The target was a putative Fis-like DNA-binding protein from Chromatiaceae: MNDGQSSGVPDFQEHEHEHESDQQSSQHPPLRECVRIALRSYLCSMGDHDIQGLYRLVMDEVEQPMLEAVLEHTKGNQCAAAEVLGISRGTLRKKLKKSAGQP

The starting design was a 68-residue minibinder: SLESLKRRAGKLLAKFIGALIRVYLLRQLAEELGIMSEEIKEKIKKWEEIAEKADKEQDEVIKEIRKQ

The site was a largely hydrophobic helical surface of the target, running from Leu31 and Val35 past Tyr42 to Met46, and including Leu57 to Pro65, with loops and acidic residues around it. The binder's first helix made most of the contacts, while the end of its second lay against the target's Ser45, Met46 and His49. All structures and binding outcomes here were computed, not measured. Each mutant was built on and compared with the best design so far, called the reference.

Changing leucine 29 to lysine, in the first helix, gave a better predicted binder. The leucine had no steady contact, whereas the lysine formed a salt bridge with the target's Glu72. That charge pair probably outweighed the packing lost elsewhere, at the target's Asp50 and Val58. This mutant became the reference.

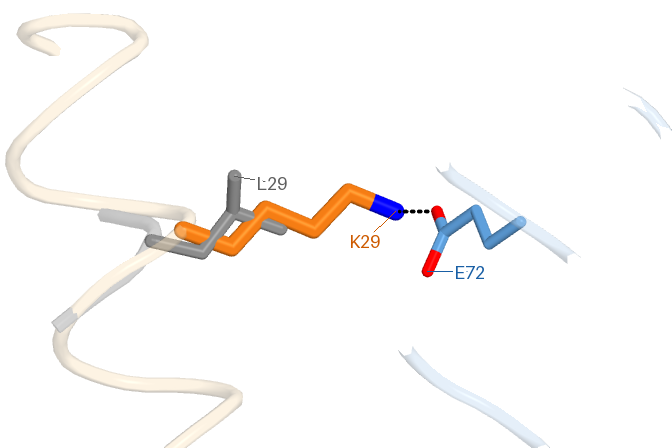
Leucine 29 to lysine beside the target's Glu72, with the old binder laid onto the new pose, the old side chain gray, the new one orange and target residues blue. These views use one predicted model apiece and draw its polar contacts as dashes; the discussion ignores those that don't recur across predictions.

In the second helix, isoleucine 62 to alanine was predicted to diminish binding. The isoleucine had packed against the target's Ser45, which the alanine hardly reached, and the pose shifted. The binder's Ile17 regained contact with the target's Val58, but that apparently did not make up for the missing bulk.

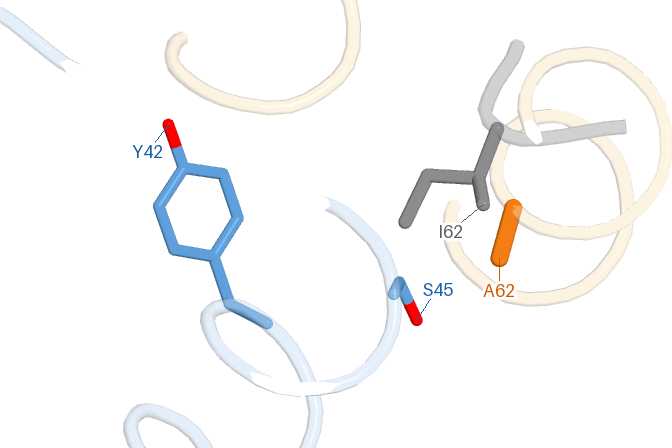
Isoleucine 62 to alanine, with the target's Tyr42 and Ser45.

Arginine 22 to lysine with glutamate 31 to histidine, both in the first helix, was strongly disfavored by the calculation. Like the arginine, the lysine lay on the target's Pro65 and paired with its Glu68, and binder position 31 had no steady contact either way. The contacts did not explain the drop, and neither change could be singled out.

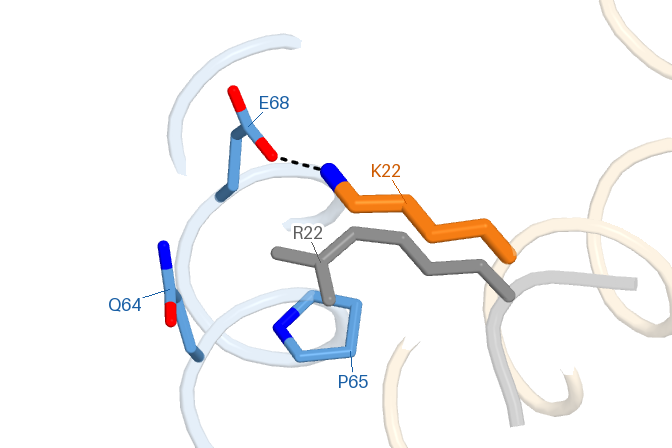
Arginine 22 to lysine, with the target's Gln64, Pro65 and Glu68.

With alanine 14 to serine, midway along the first helix, predicted binding was greatly reduced. The alanine had nestled against the target's Leu57, Val58 and Glu61, and the serine lost Val58. A hydroxyl is costly to bury against hydrocarbon, which may explain the result despite a new salt bridge from the binder's Lys43 to the target's Glu72.

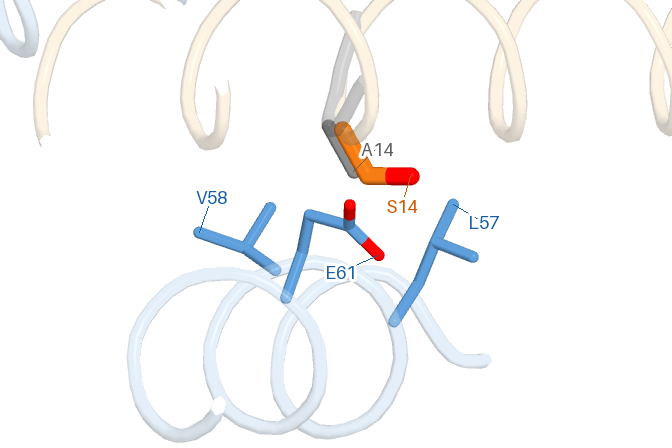
Alanine 14 to serine, with the target's Leu57, Val58 and Glu61.

One turn along, isoleucine 17 to valine made a poorer predicted binder. Both side chains touched the target's Val35, but the pose moved. Being one carbon shorter, valine perhaps filled this hydrophobic spot less well.

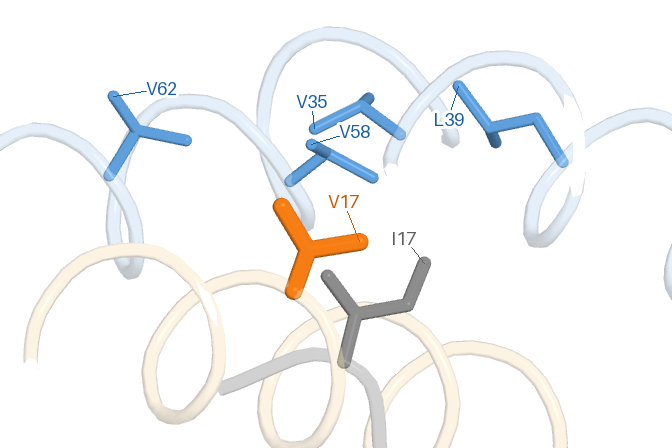
Isoleucine 17 to valine, with the target's Val35, Leu39, Val58 and Val62.

Glutamate 32 to leucine in the first helix, together with isoleucine 65 to leucine in the second, was expected to reduce affinity. Binder position 32 made no steady contact before or after. The isoleucine had packed on the target's Met46 and His49, but Leu65 kept only Met46, and the binder's Leu2 also left His49. Poorer packing there was plausible, though the two changes were not separated.

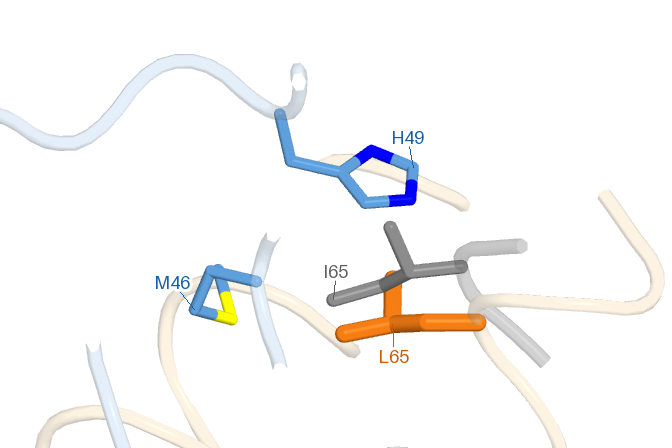
Isoleucine 65 to leucine, with the target's Met46 and His49.

Predicted binding was essentially unchanged by leucine 2 to alanine plus leucine 25 to isoleucine, both in the first helix. The alanine gave up the contact with the target's His49, while Ile25 kept the target's Pro65 and added its Ala69. The binder's Ile62 also reached the target's Met46. Gains and losses may have cancelled, or all been minor, and the reference stayed.

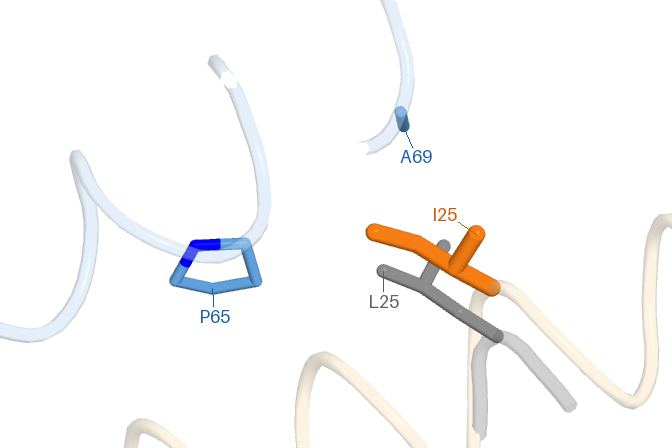
Leucine 25 to isoleucine, with the target's Pro65 and Ala69.

Alanine 9 to glycine in the first helix, combined with isoleucine 65 to leucine, was disfavored by the calculation. Alanine and glycine both merely grazed the target's Tyr42. This time Leu65 kept the target's Met46 and His49 and added a backbone hydrogen bond to the latter, but the pose shifted and the binder's Leu2 again lost His49. Either the leucine's shape or glycine's weak helix propensity could have been responsible.

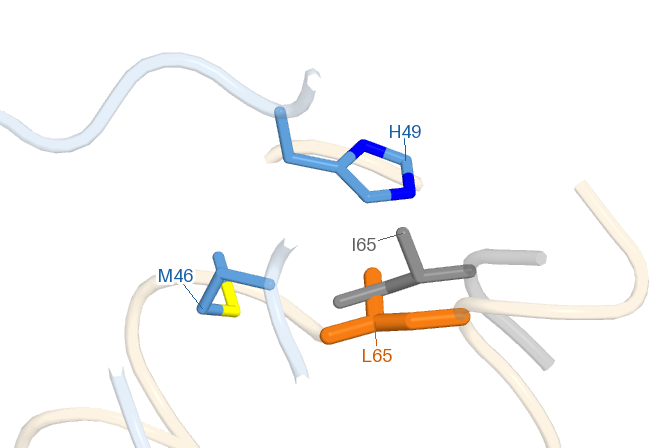
Isoleucine 65 to leucine, with the target's Met46 and His49.

Leucine 20 to methionine in the first helix, with arginine 66 to lysine in the second, was predicted to boost binding. The leucine had only brushed the target's Leu31 and Cys34, whereas the flexible methionine packed on Cys34, as the binder's Phe16 now did too. Lys66 lost the arginine's hydrogen bond to the backbone of the target's Ser45. The added packing seemed the likelier cause, but neither change was tested alone, and both entered the reference.

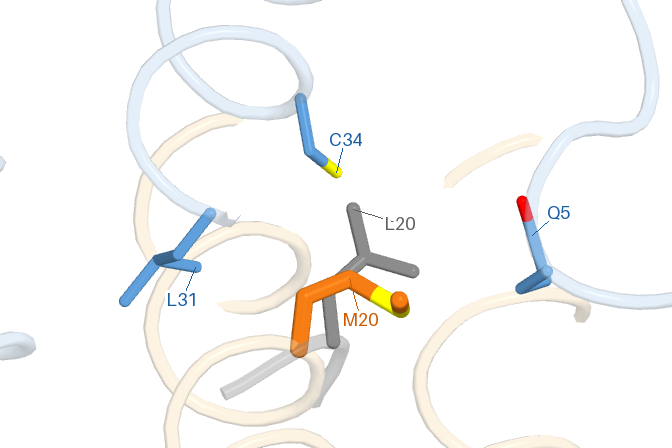
Leucine 20 to methionine, with the target's Gln5, Leu31 and Cys34.

Taking methionine 20 to phenylalanine produced a much poorer predicted binder. The ring kept the target's Cys34 and added its Leu31, but the binder's Phe16 lost Cys34. A rigid ring may have crowded its neighbor where methionine could bend to fit.

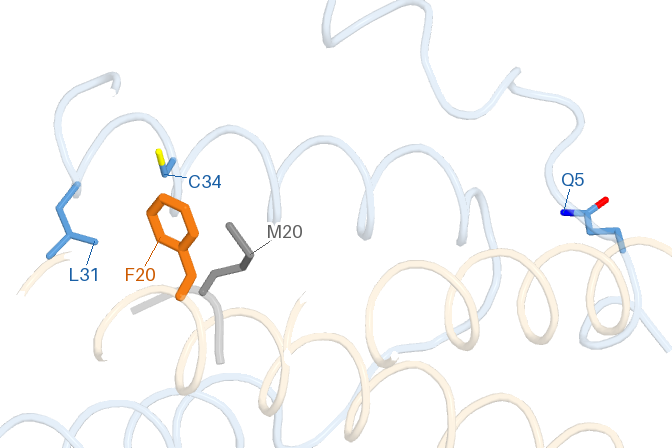
Methionine 20 to phenylalanine, with the target's Gln5, Leu31 and Cys34.

Isoleucine 65 to tyrosine was expected to reduce affinity. The tyrosine kept the target's Met46 but not His49, which the binder's Leu2 also lost. The pose shifted, bringing new contacts with the target's Tyr42 and Ser45 that evidently did not compensate. Taken with the leucine mutants, this suggested that isoleucine's compact, branched shape suited this corner.

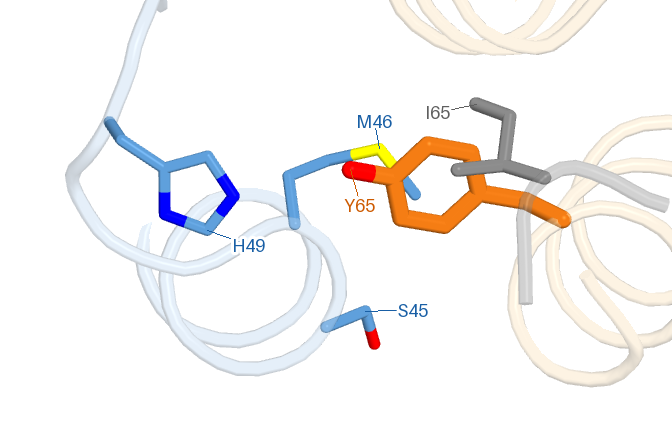
Isoleucine 65 to tyrosine, with the target's Ser45, Met46 and His49.

The calculation heavily disfavored glycine 18 to phenylalanine, in the first helix. The glycine had lightly touched the target's Glu61 and Pro65, and with the ring no reliable pose emerged. The helices probably approached too closely here to admit it.

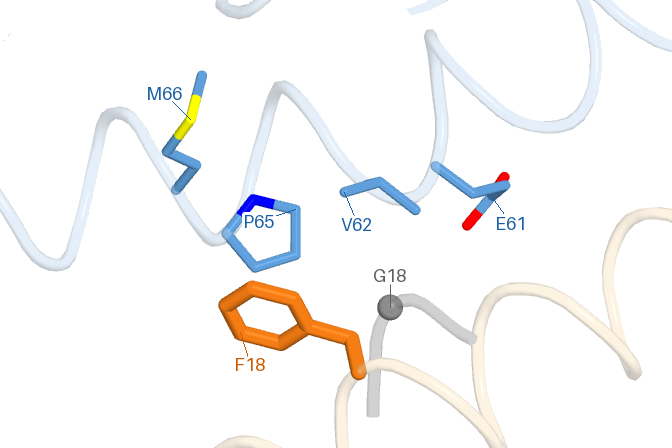
Glycine 18 to phenylalanine, with the target's Glu61, Val62, Pro65 and Met66.

Two turns earlier, glycine 10 to tryptophan was predicted to diminish binding sharply. The glycine had skimmed the target's Tyr42 and Leu57, and the mutant could not be placed with confidence. The sparse contact presumably reflected a lack of side chain rather than room to spare.

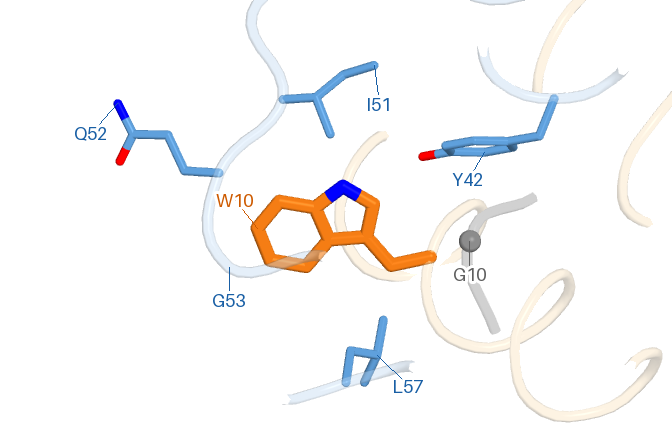
Glycine 10 to tryptophan, with the target's Tyr42, Ile51, Gln52, Gly53 and Leu57.

For isoleucine 62 to asparagine, predicted binding was much reduced. The asparagine still packed on the target's Ser45 and even hydrogen-bonded to it. However, the pose shifted, and the binder's Lys6, Lys11 and Ala14 lost the target's Asp50, Leu57 and Val58, respectively. As with alanine, removing hydrophobic bulk here seemed to unseat the binder.

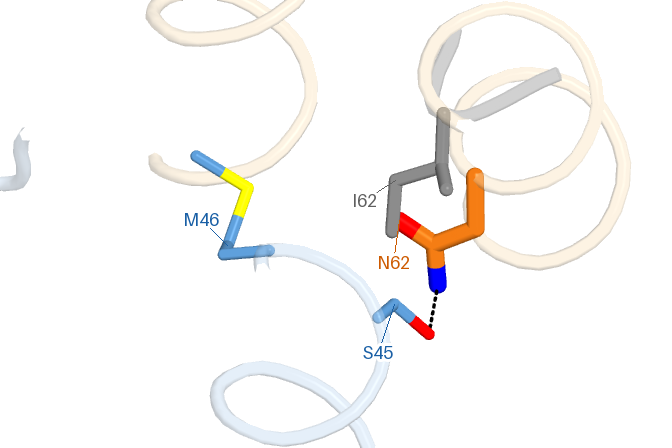
Isoleucine 62 to asparagine, with the target's Ser45 and Met46.

Glycine 18 to alanine gave a poorer predicted binder. The methyl group packed on the target's Glu61 and Pro65, which glycine had only grazed, and the binder's Ile62 gained the target's Met46. The added contacts did not explain the decline, but even a methyl may have been a wedge here, as the phenylalanine mutant also suggested.

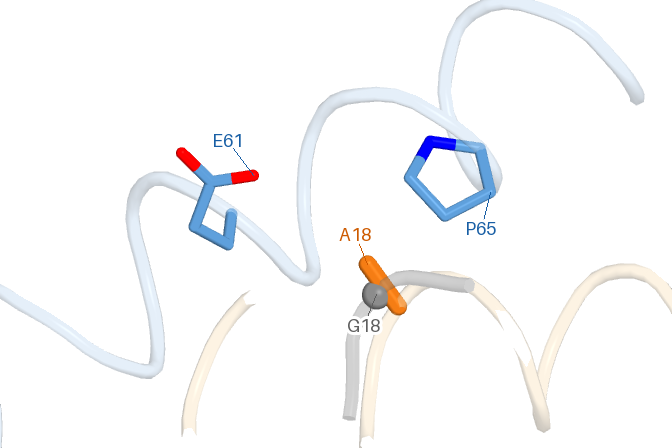
Glycine 18 to alanine, with the target's Glu61 and Pro65.

Alanine 14 to aspartate was expected to reduce affinity severely. In place of the alanine's fit against the target's Leu57, Val58 and Glu61, there was no trustworthy pose. The carboxylate would have faced both burial and repulsion from Glu61, consistent with serine's poor showing.

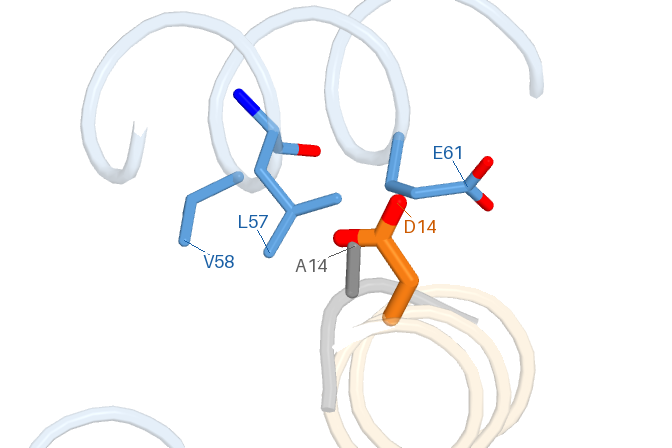
Alanine 14 to aspartate, with the target's Leu57, Val58 and Glu61.

Isoleucine 21 to valine, in the first helix, was favored by the calculation and became the reference. Both residues packed on the target's Leu31, Val62 and Pro65, so the contacts offered no explanation. The smaller side chain may simply have fitted more comfortably.

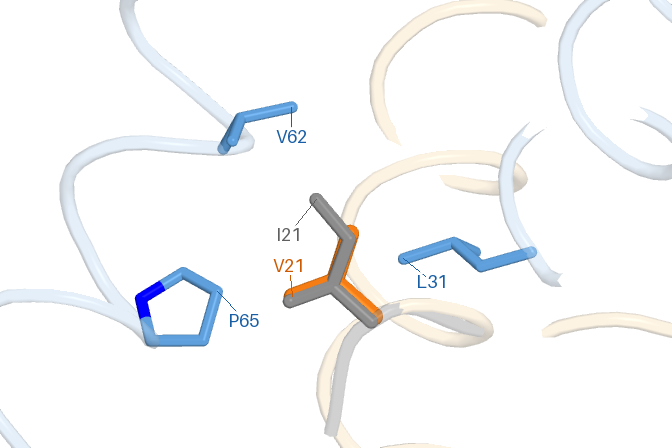
Isoleucine 21 to valine, with the target's Leu31, Val62 and Pro65.

That mutant was the best overall, a far better predicted binder than the start, with a confidently modelled interface. It carried leucine 20 to methionine, isoleucine 21 to valine, leucine 29 to lysine and arginine 66 to lysine.

Its sequence was: SLESLKRRAGKLLAKFIGAMVRVYLLRQKAEELGIMSEEIKEKIKKWEEIAEKADKEQDEVIKEIKKQ

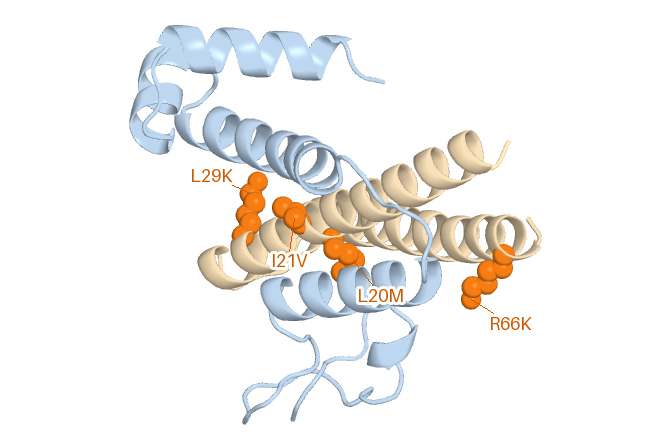
The final complex, with the target pale blue, the binder pale orange and side chains differing from the start as orange spheres.

For this target, the predictions favored a binder helix with closely sized side chains: Gly10 and Gly18 at the closest approaches, Ala14 against the target's Leu57 and Val58, Ile17 on its Val35, Met20 on its Cys34 and Val21 among its Leu31, Val62 and Pro65. The binder's Leu13, Phe16 and Tyr24 also packed in the interface but were never varied. Positive charge suited the acidic rim, with the binder's Lys29 and Arg22 pairing with the target's Glu72 and Glu68. On the second helix, the calculation preferred Ile62 and Ile65 against the target's Ser45, Met46 and His49. It disfavored polar residues at binder positions 14 and 62, smaller ones at 17 and 62, rings at 10, 20 and 65, and even alanine at 18.